Scientist: The target is an antitoxin Xre/MbcA/ParS-like toxin-binding domain-containing protein: MINKPTGGTSRANHERDGSGLTDLCARLVQKYVLDCQKFSAFYTGTATRPVWDRILNEVTGNEELAAEFSMRPQPYFDGQSIVSHCTTQEGIQAVEGFLTQVEYGVYA

The starting antibody Fv, numbered sequentially along each chain, is: VH: QVQLVQSGAEVKKPGASVKVSCKAFGYTSDKDFSHWVRQAPGQGLEWVGWIKIGDGATNYAQKFQGRVTMTRDTSISTAYMELSRLRSDDTAVYYCARIGFDIERFDPNHYWGQGTMVTVSS VL: DIQMTQSPSSVSASVGDRVTIACRASQSNNGKANWYQQRPGKAPQLLISASKALQSGVPSRFSGSGSGTDFTLTINSLQPEDFATYYCQQNHGRSKTFGGGTKLEIK

Predicted starting complex, target first:
């Protein structure tokens, strides 16, 4: 393999003005990947799978809506999603209480 | 869009009963609840209870236990609240509200009837 | 039983004023409260859920805050349509409790 790095040129500095956009896009992609990893743990987790099943069967009736609902920032949890809130046992209990309110029409 | 239309005003004597209806027009869900809230003249809001449309389960405020009965007829999309052994302090406007969770907006939704005035006087 | 205490019971204000309405729950339940607006002769309308989430179509001049037992509704730059009675409301278990209401009147 030919390993002859070309030295950087000072003219390339002007063409790097878009590096801020590239960094923003990279951060957005990483955020999405992390969110998908959190959802996967929630969906497959022994303690959290019953929460997913409850959302699917009692709240949305639709898998895509259930996934969106579980990942959506919730005002009730100060902007944290159900998936993120369910990373602790205390969070799971709080989410179950919230779902009861939604299911029984007393959320608001 | 859901619209709730309530039955007309009632004048009753103490000791009688009143049954107020609340008909829903538009989309309805068996997961929805029909809530009843009353308001005496010049006074605040007071929650009476709810009925779940799908299975008829009920929950009443303690103050009304034993005097209120909520029912529904899903074939005509109508919920009912009956209050028995009326007294003068039951004089109020009685509102029905359909409360559910909007699955597509992921928001609570509230639809309210226009209110039914019930006057209890000798 | 949860009691919701609102203050003041009434307030007079002018268009353009900032108004703050307070609500206190007798117990710390889930730390959330809802706010309703009722115009004269009309049914109540949900204004704010979960202490601070504005309902669809509610102007941004309305805001809610608070947690635990103490909650606040603020209206910035009052408009003529804002003169109404405001109720805080809390859920406990499968039941609802309303505050006594605050009547906002034009000065």
């Amino acid at each position: 393999m030919i390993n002859k790095p070309t030295g950087g040129t000072s003219r390339a500095n002007h063409e790097r003005d878009g590096s801020g956009l590239t960094d923003l896009c990279a951060r957005l992609v990483q955020k999405y990947v992390l969110d998908c990893q959190k959802f996967s743990a929630f969906y497959t987790g022994t303690a959290t799978r019953p929460v997913w099943d409850r959302i699917l069967n009692e709240v949305t009736g639709n898998e895509e809506l259930a996934a969106e609902f579980s990942m959506r920032p919730q005002p009730y949890f100060d902007g944290q999603s159900i998936v993120s809130h369910c990373t602790t046992q205390e969070g799971i209990q709080a989410v179950e209480g919230f779902l009861t309110q939604v299911e029984y029409g007393v959320y608001a | 869009q859901v619209q709730l239309v309530q039955s007309g005003a009632e004048v009753k004597k103490p000791g009688a009963s009143v049954k107020v209806s609340c008909k829903a027009f538009g989309y309805t869900s068996d997961k929805d609840f029909s809530h009843w809230v009353r308001q005496a003249p010049g006074q605040g809001l007071e929650w009476v209870g709810w009925i779940k449309i799908g299975d008829g389960a009920t929950n009443y405020a303690q103050k009304f236990q034993g005097r209120v009965t909520m029912t529904r007829d899903t074939s005509i999309s109508t919920a009912y609240m009956e209050l028995s052994r009326l007294r003068s302090d039951d004089t109020a406007v009685y509102y029905c509200a359909r409360i559910g969770f909007d699955i597509e907006r992921f928001d609570p939704n509230h639809y309210w009837g226009q209110g039914t005035m019930v006057t209890v006087s000798s | 039983d949860i009691q919701m205490t609102q203050s003041p019971s009434s307030v007079s204000a002018s268009v353009g004023d900032r108004v703050t309405i307070a609500c206190r729950a007798s117990q710390s339940n889930n730390g959330k409260a809802n706010w309703y607006q009722q115009r004269p002769g009309k049914a109540p309308q949900l204004l704010i859920s979960a202490s601070k989430a504005l309902q669809s179509g509610v102007p941004s001049r309305f805001s809610g805050s608070g947690s635990g037992t103490d909650f606040t509704l603020t209206i910035n730059s009052l408009q003529p349509e804002d003169f109404a009675t405001y109720y805080c409301q809390q859920n406990h278990g499968r039941s609802k409790t309303f505050g006594g209401g605050t009547k906002l009147e034009i000065k």

Every structure and binding outcome here is a computational prediction, not a measurement.

What does heavy-chain H110->N do in CDR-H3, where the histidine grazes target A108?

Colleague: It is predicted to strengthen binding and is carried forward. The asparagine makes no stable contact with the target, so the contacts don't explain the gain.

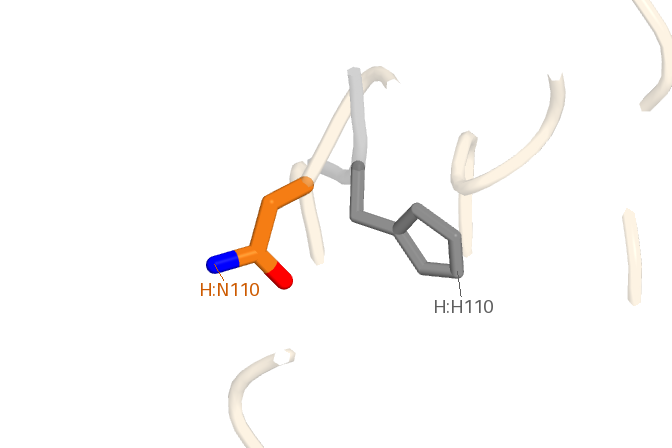
Heavy-chain H110->N, with the old binder overlaid on the new pose, old side chain gray and new orange; target residues, blue elsewhere, are too distant to draw. Each close-up shows one of several predicted models, with close polar atoms joined by dashes; a bond that most other predictions lack is treated as absent in the text.

Scientist: Light-chain R94 in CDR-L3 lies against target Y104 and hydrogen-bonds to it. How does R94->G fare?

Colleague: It scores below the best design so far. Glycine only brushes target Y104 and V106, and probably leaves the tyrosine poorly covered.

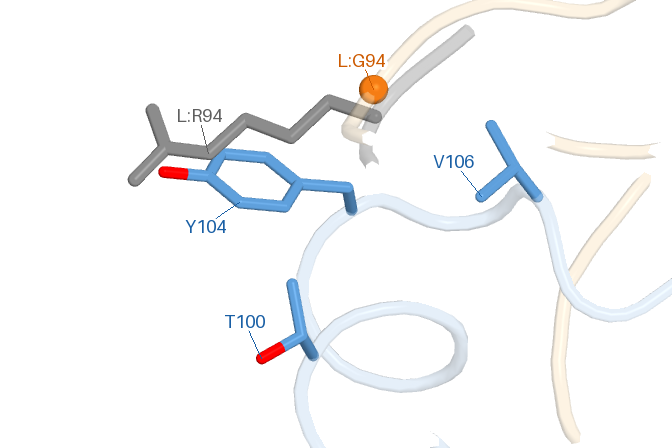
Light-chain R94->G with target T100, Y104 and V106.

Scientist: And light-chain N34->K, at a CDR-L1 position resting against target A108?

Colleague: The calculation disfavors it. Lysine keeps that contact and hydrogen-bonds to the target's Y107 backbone, but light-chain N30 loses its bond to target Y76. Fitting in a longer, charged side chain may cost more than the new bond returns.

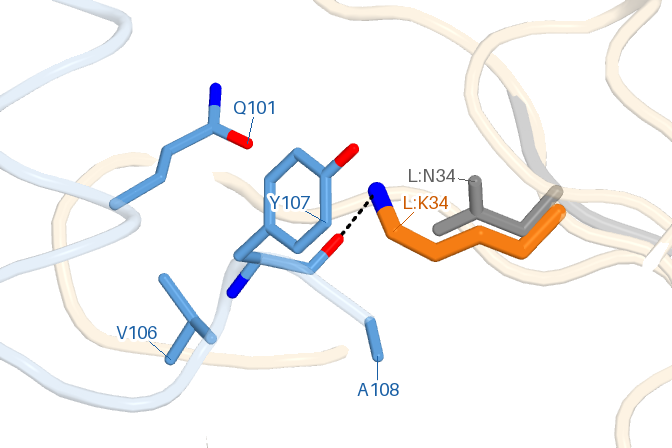
Light-chain N34->K with target Q101, V106, Y107 and A108.

Scientist: Heavy-chain I99 in CDR-H3 just reaches target A108. What about I99->R?

Colleague: That is expected to reduce affinity sharply. Arginine contacts target A108 and hydrogen-bonds to its backbone, so the contacts alone don't explain it. Burying a bulky, charged group may be the problem.

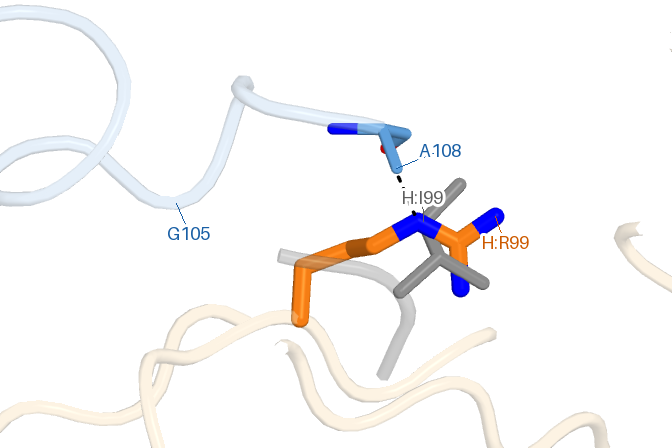
Heavy-chain I99->R with target G105 and A108, the old binder overlaid on the new pose.

Scientist: In CDR-H1, heavy-chain H35 hydrogen-bonds to the backbone of target G105. What happens with H35->Y?

Colleague: It is predicted to be very damaging. The mutant cannot be placed reliably on the target, perhaps because the larger ring doesn't fit so near that backbone.

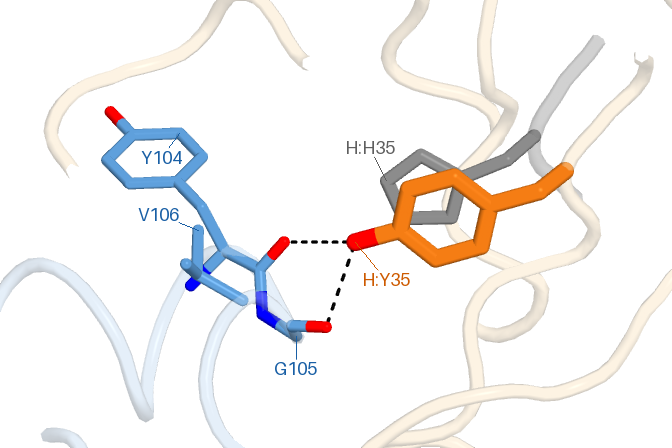
Heavy-chain H35->Y with target Y104, G105 and V106.

Scientist: How about heavy-chain F33->Q + heavy-chain F106->Y + light-chain K96->I?

Colleague: Beforehand, F33 in CDR-H1 covers target E103, Y104 and G105, and F106 in CDR-H3 meets target E68, F69 and R72. K96 in CDR-L3 touches target V106 and hydrogen-bonds to the backbone there and at A108. The mutant scores below the best design so far. Glutamine touches target Y104 and bonds to the G105 backbone, tyrosine keeps only target R72, and isoleucine merely rests on target V106. Heavy-chain I103 gains a backbone bond to target R72. Losing the lysine's bonds and some aromatic packing may outweigh these additions, but no swap is isolated.

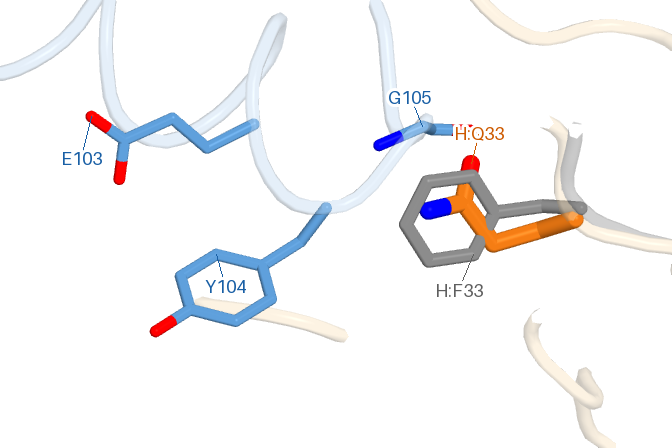
Heavy-chain F33->Q with target E103, Y104 and G105.

Scientist: Take heavy-chain F33->L + I103->T + P108->K. F33 covers target E103 through G105, while in CDR-H3, I103 meets target V59 and T60, and P108 meets target Y107 and A108.

Colleague: Together they are predicted to weaken binding greatly, and no dependable pose emerges. Disturbing several nonpolar contacts at once is a plausible cause.

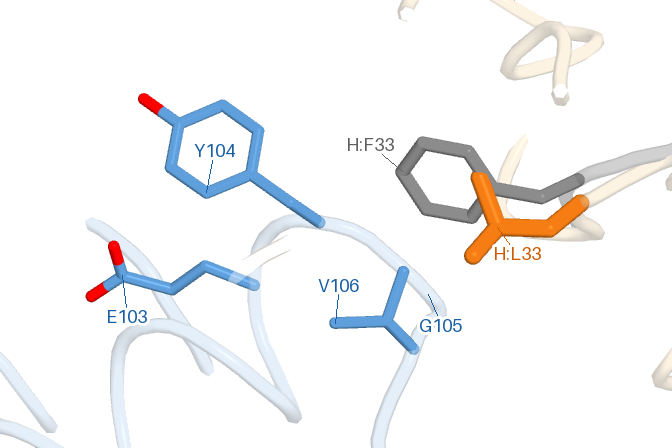
Heavy-chain F33->L with target E103 through V106, the mutant overlaid on the earlier pose.

Scientist: Light-chain N30 in CDR-L1 touches target Y76 and hydrogen-bonds to it. What does N30->F do?

Colleague: It is predicted to be tolerated, scoring about the same, and isn't kept. Phenylalanine lies against target A94 and G97 instead, apparently an even trade.

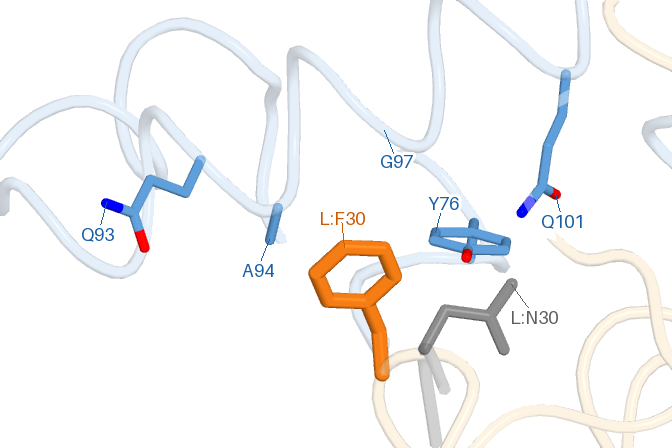
Light-chain N30->F with target Y76, A94 and G97.

Scientist: What of heavy-chain I99->V + heavy-chain G100->H + light-chain K96->Y? The CDR-H3 pair skim target A108 and G105 respectively, and the lysine bonds to the target backbone at V106 and A108.

Colleague: The combination is disfavored by the calculation. Valine grazes target G105 and Y107, histidine finds no steady partner, and tyrosine touches target V106 without those bonds. Light-chain N91 also loses its bond to the target's Y107 backbone, while CDR-H3 contacts rearrange. Both mutants replacing light-chain K96 lose its backbone bonds, which suggests they matter, though neither tests that alone.

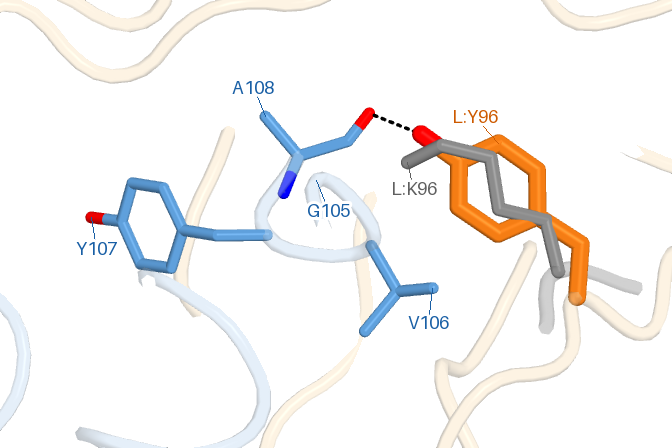
Light-chain K96->Y with target G105 through A108.

Scientist: And heavy-chain F106->G, where the ring lies against target E68, F69 and R72?

Colleague: It is expected to enhance affinity and joins the best design so far. Glycine hardly contacts target R72, but heavy-chain I103 gains a backbone hydrogen bond to that arginine while leaving target T60. Glycine may let the loop settle more comfortably. The same bond appears in the disfavored mutant containing heavy-chain Y106, so it is no guarantee of a gain.

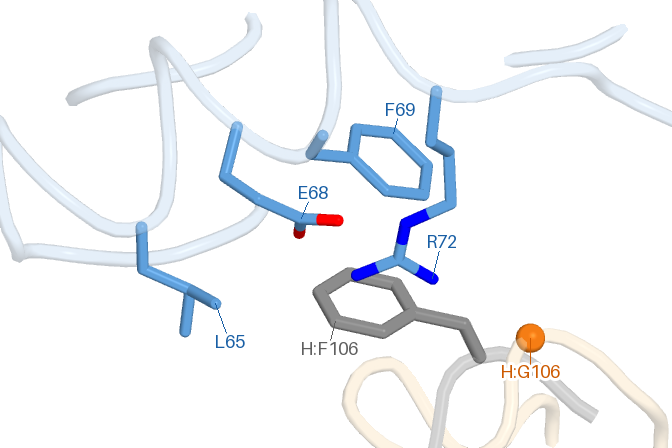
Heavy-chain F106->G with target L65, E68, F69 and R72.

Scientist: What about heavy-chain F33->E + heavy-chain F101->L + light-chain G93->P?

Colleague: F33 still covers target E103 through G105, F101 in CDR-H3 sits among target F69, V102 and Y107, and G93 in CDR-L3 brushes target V106. The mutant scores far below the best design so far, with no trustworthy pose. Glutamate might repel target E103, leucine might underfill its site, or proline might distort its loop.

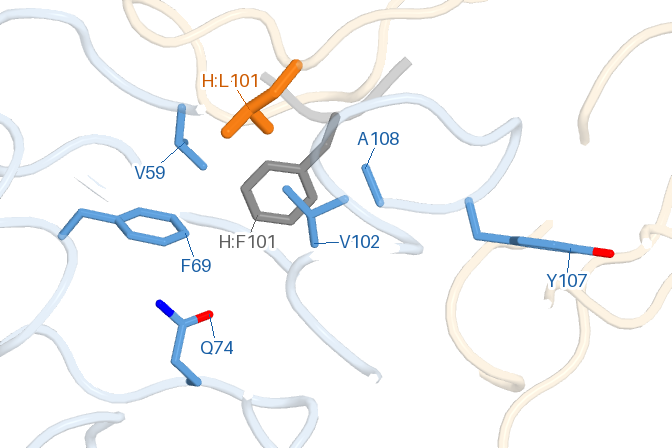
Heavy-chain F101->L with target F69, Q74, V102 and Y107.

Scientist: Light-chain K32 in CDR-L1 lies along target Y76 and hydrogen-bonds to its backbone. How does K32->F compare?

Colleague: Binding is predicted to weaken. Phenylalanine keeps the packing but has no hydrogen-bond donor on its side chain, which likely accounts for the loss.

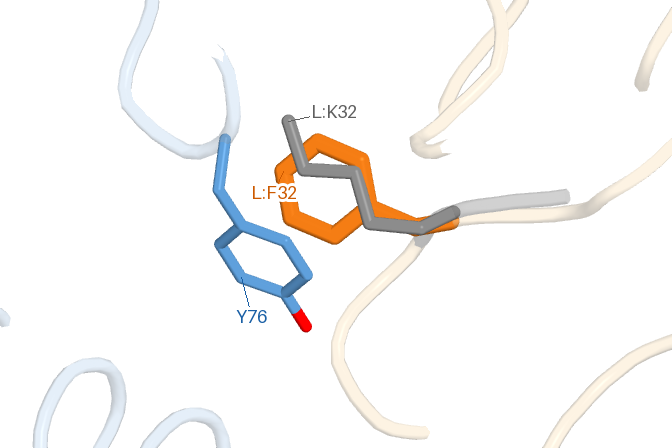
Light-chain K32->F with target Y76.

Scientist: Consider heavy-chain F33->L + heavy-chain E104->D + light-chain S49->G. F33 rests on target E103 through G105, E104 in CDR-H3 grazes target R72, and framework S49 skims target Y107 and A108.

Colleague: The calculation strongly disfavors it and leaves the pose uncertain. Every mutant replacing heavy-chain F33 has fallen short, suggesting the ring matters, although each carries other swaps too.

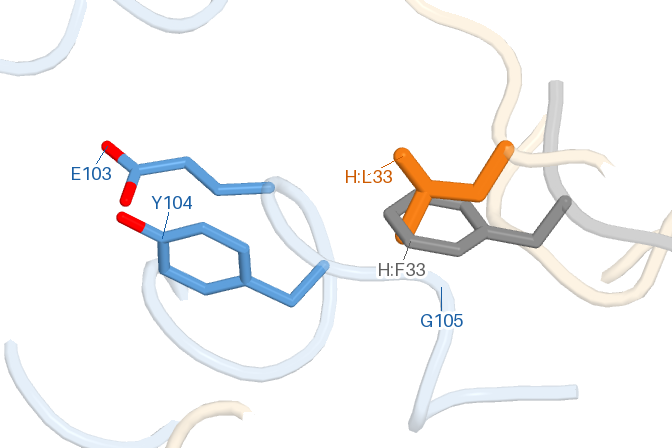
Heavy-chain F33->L with target E103, Y104 and G105.

Scientist: How about heavy-chain F101->Y + heavy-chain D107->P + light-chain R94->K?

Colleague: F101 contacts target F69, V102 and Y107, D107 in CDR-H3 has no steady target partner, and R94 touches and bonds to target Y104. The set is predicted to be advantageous, and all three swaps are kept. Tyrosine retains the ring's contacts, adds target Q74 and F98, and hydrogen-bonds to target R72 and Q74. Proline makes no stable contact, and lysine covers target Y104 without bonding to it. Heavy-chain W50 and light-chain K96 gain bonds to the target backbone at Y104 and V106 respectively. The hydroxyl plausibly suits the polar rim of a hydrophobic site, and proline may stiffen the loop, but the credit can't be divided.

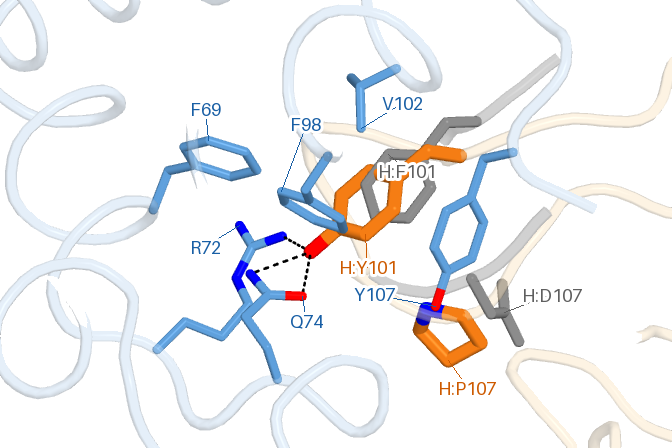
Heavy-chain F101->Y + D107->P with target F69, R72, Q74, F98, V102 and Y107.

Scientist: With that tyrosine among those hydrophobic residues and bonded to target R72 and Q74, what does heavy-chain Y101->N do?

Colleague: It is expected to reduce affinity. Asparagine touches only target V102, bonding to its backbone. It seems too small to fill the site or reach the rim.

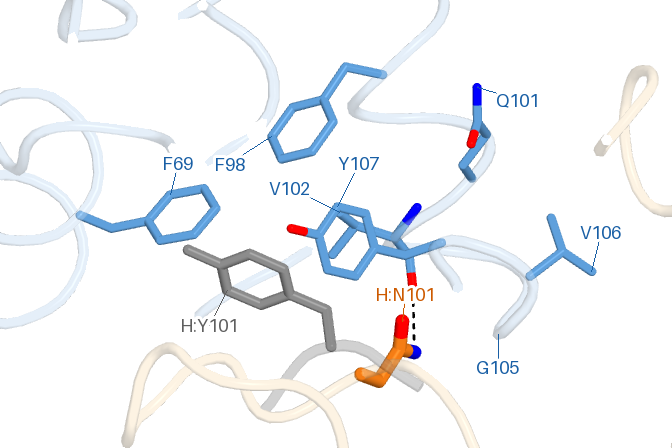
Heavy-chain Y101->N with target F69, F98, V102 and Y107.

Scientist: And heavy-chain Y101->F + light-chain S49->Y + light-chain K94->R? Y101 bonds to target R72 and Q74, S49 skims target Y107 and A108, and K94 covers target Y104.

Colleague: This scores below the best design so far. Phenylalanine loses those bonds and the packing against target Q74 and F98. The new tyrosine meets target P75 and Y107, and arginine regains its bond to target Y104. However, heavy-chain P108 and light-chain L46 and A53 lose contact with target Y107, A108 and P75 respectively. Both the missing hydroxyl and crowding by light-chain Y49 could contribute.

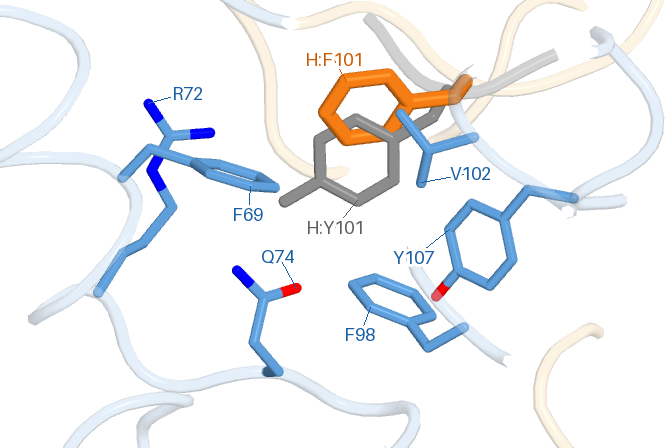
Heavy-chain Y101->F with target F69, R72, Q74, F98, V102 and Y107.

Scientist: Light-chain N91 in CDR-L3 touches target V106 and hydrogen-bonds to its backbone and to target Q101. What about N91->L?

Colleague: The swap is predicted to be damaging. Leucine contacts target Q101, V106 and Y107 without hydrogen bonds, and light-chain K96 loses its bond to target V106. Nonpolar packing apparently cannot replace this polar network.

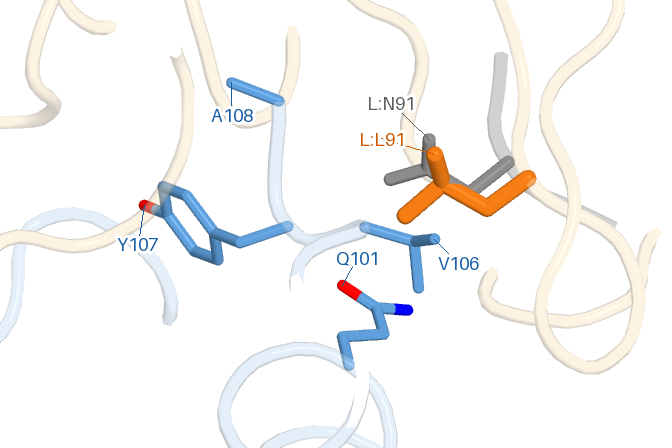
Light-chain N91->L with target Q101, V106, Y107 and A108.

Scientist: Which design comes out best overall?

Colleague: The one with heavy-chain F101->Y + F106->G + D107->P + H110->N and light-chain R94->K. It scores far above the start, and its interface is predicted with confidence. Its sequence is: VH: QVQLVQSGAEVKKPGASVKVSCKAFGYTSDKDFSHWVRQAPGQGLEWVGWIKIGDGATNYAQKFQGRVTMTRDTSISTAYMELSRLRSDDTAVYYCARIGYDIERGPPNNYWGQGTMVTVSS VL: DIQMTQSPSSVSASVGDRVTIACRASQSNNGKANWYQQRPGKAPQLLISASKALQSGVPSRFSGSGSGTDFTLTINSLQPEDFATYYCQQNHGKSKTFGGGTKLEIK

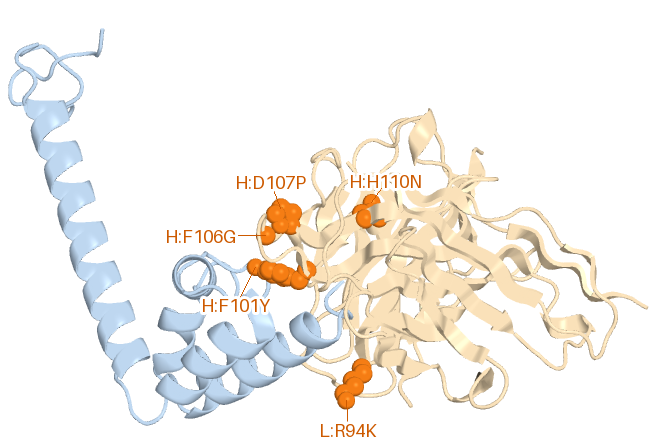
The final complex, target pale blue and binder pale orange, with side chains that differ from the start as orange spheres.

Scientist: So what does this target want from a binder?

Colleague: The predictions favor a grip on the target's terminal loop, Y104 through A108. Heavy-chain H35 and W50 and light-chain Y36, N91 and K96 offer hydrogen bonds to its backbone, while heavy-chain F33 and P108 and light-chain K94 supply rings or a long side chain for packing. They also favor tyrosine at heavy-chain 101, spanning the hydrophobic patch and target R72 and Q74, with nonpolar heavy-chain I103 against target V59 and L65, and glycine at heavy-chain 106. On the light chain, lysines K32 and K52 provide a bond to the target's Y76 backbone and a salt bridge to target D78.

The calculations disfavor larger residues close to the terminal loop at heavy-chain 35 and 99 or light-chain 34, nonpolar replacements for light-chain K32 or N91, and small side chains at heavy-chain 101 or light-chain 94. Replacing heavy-chain F33 or light-chain K96 also looks risky, though that evidence comes only from combined swaps.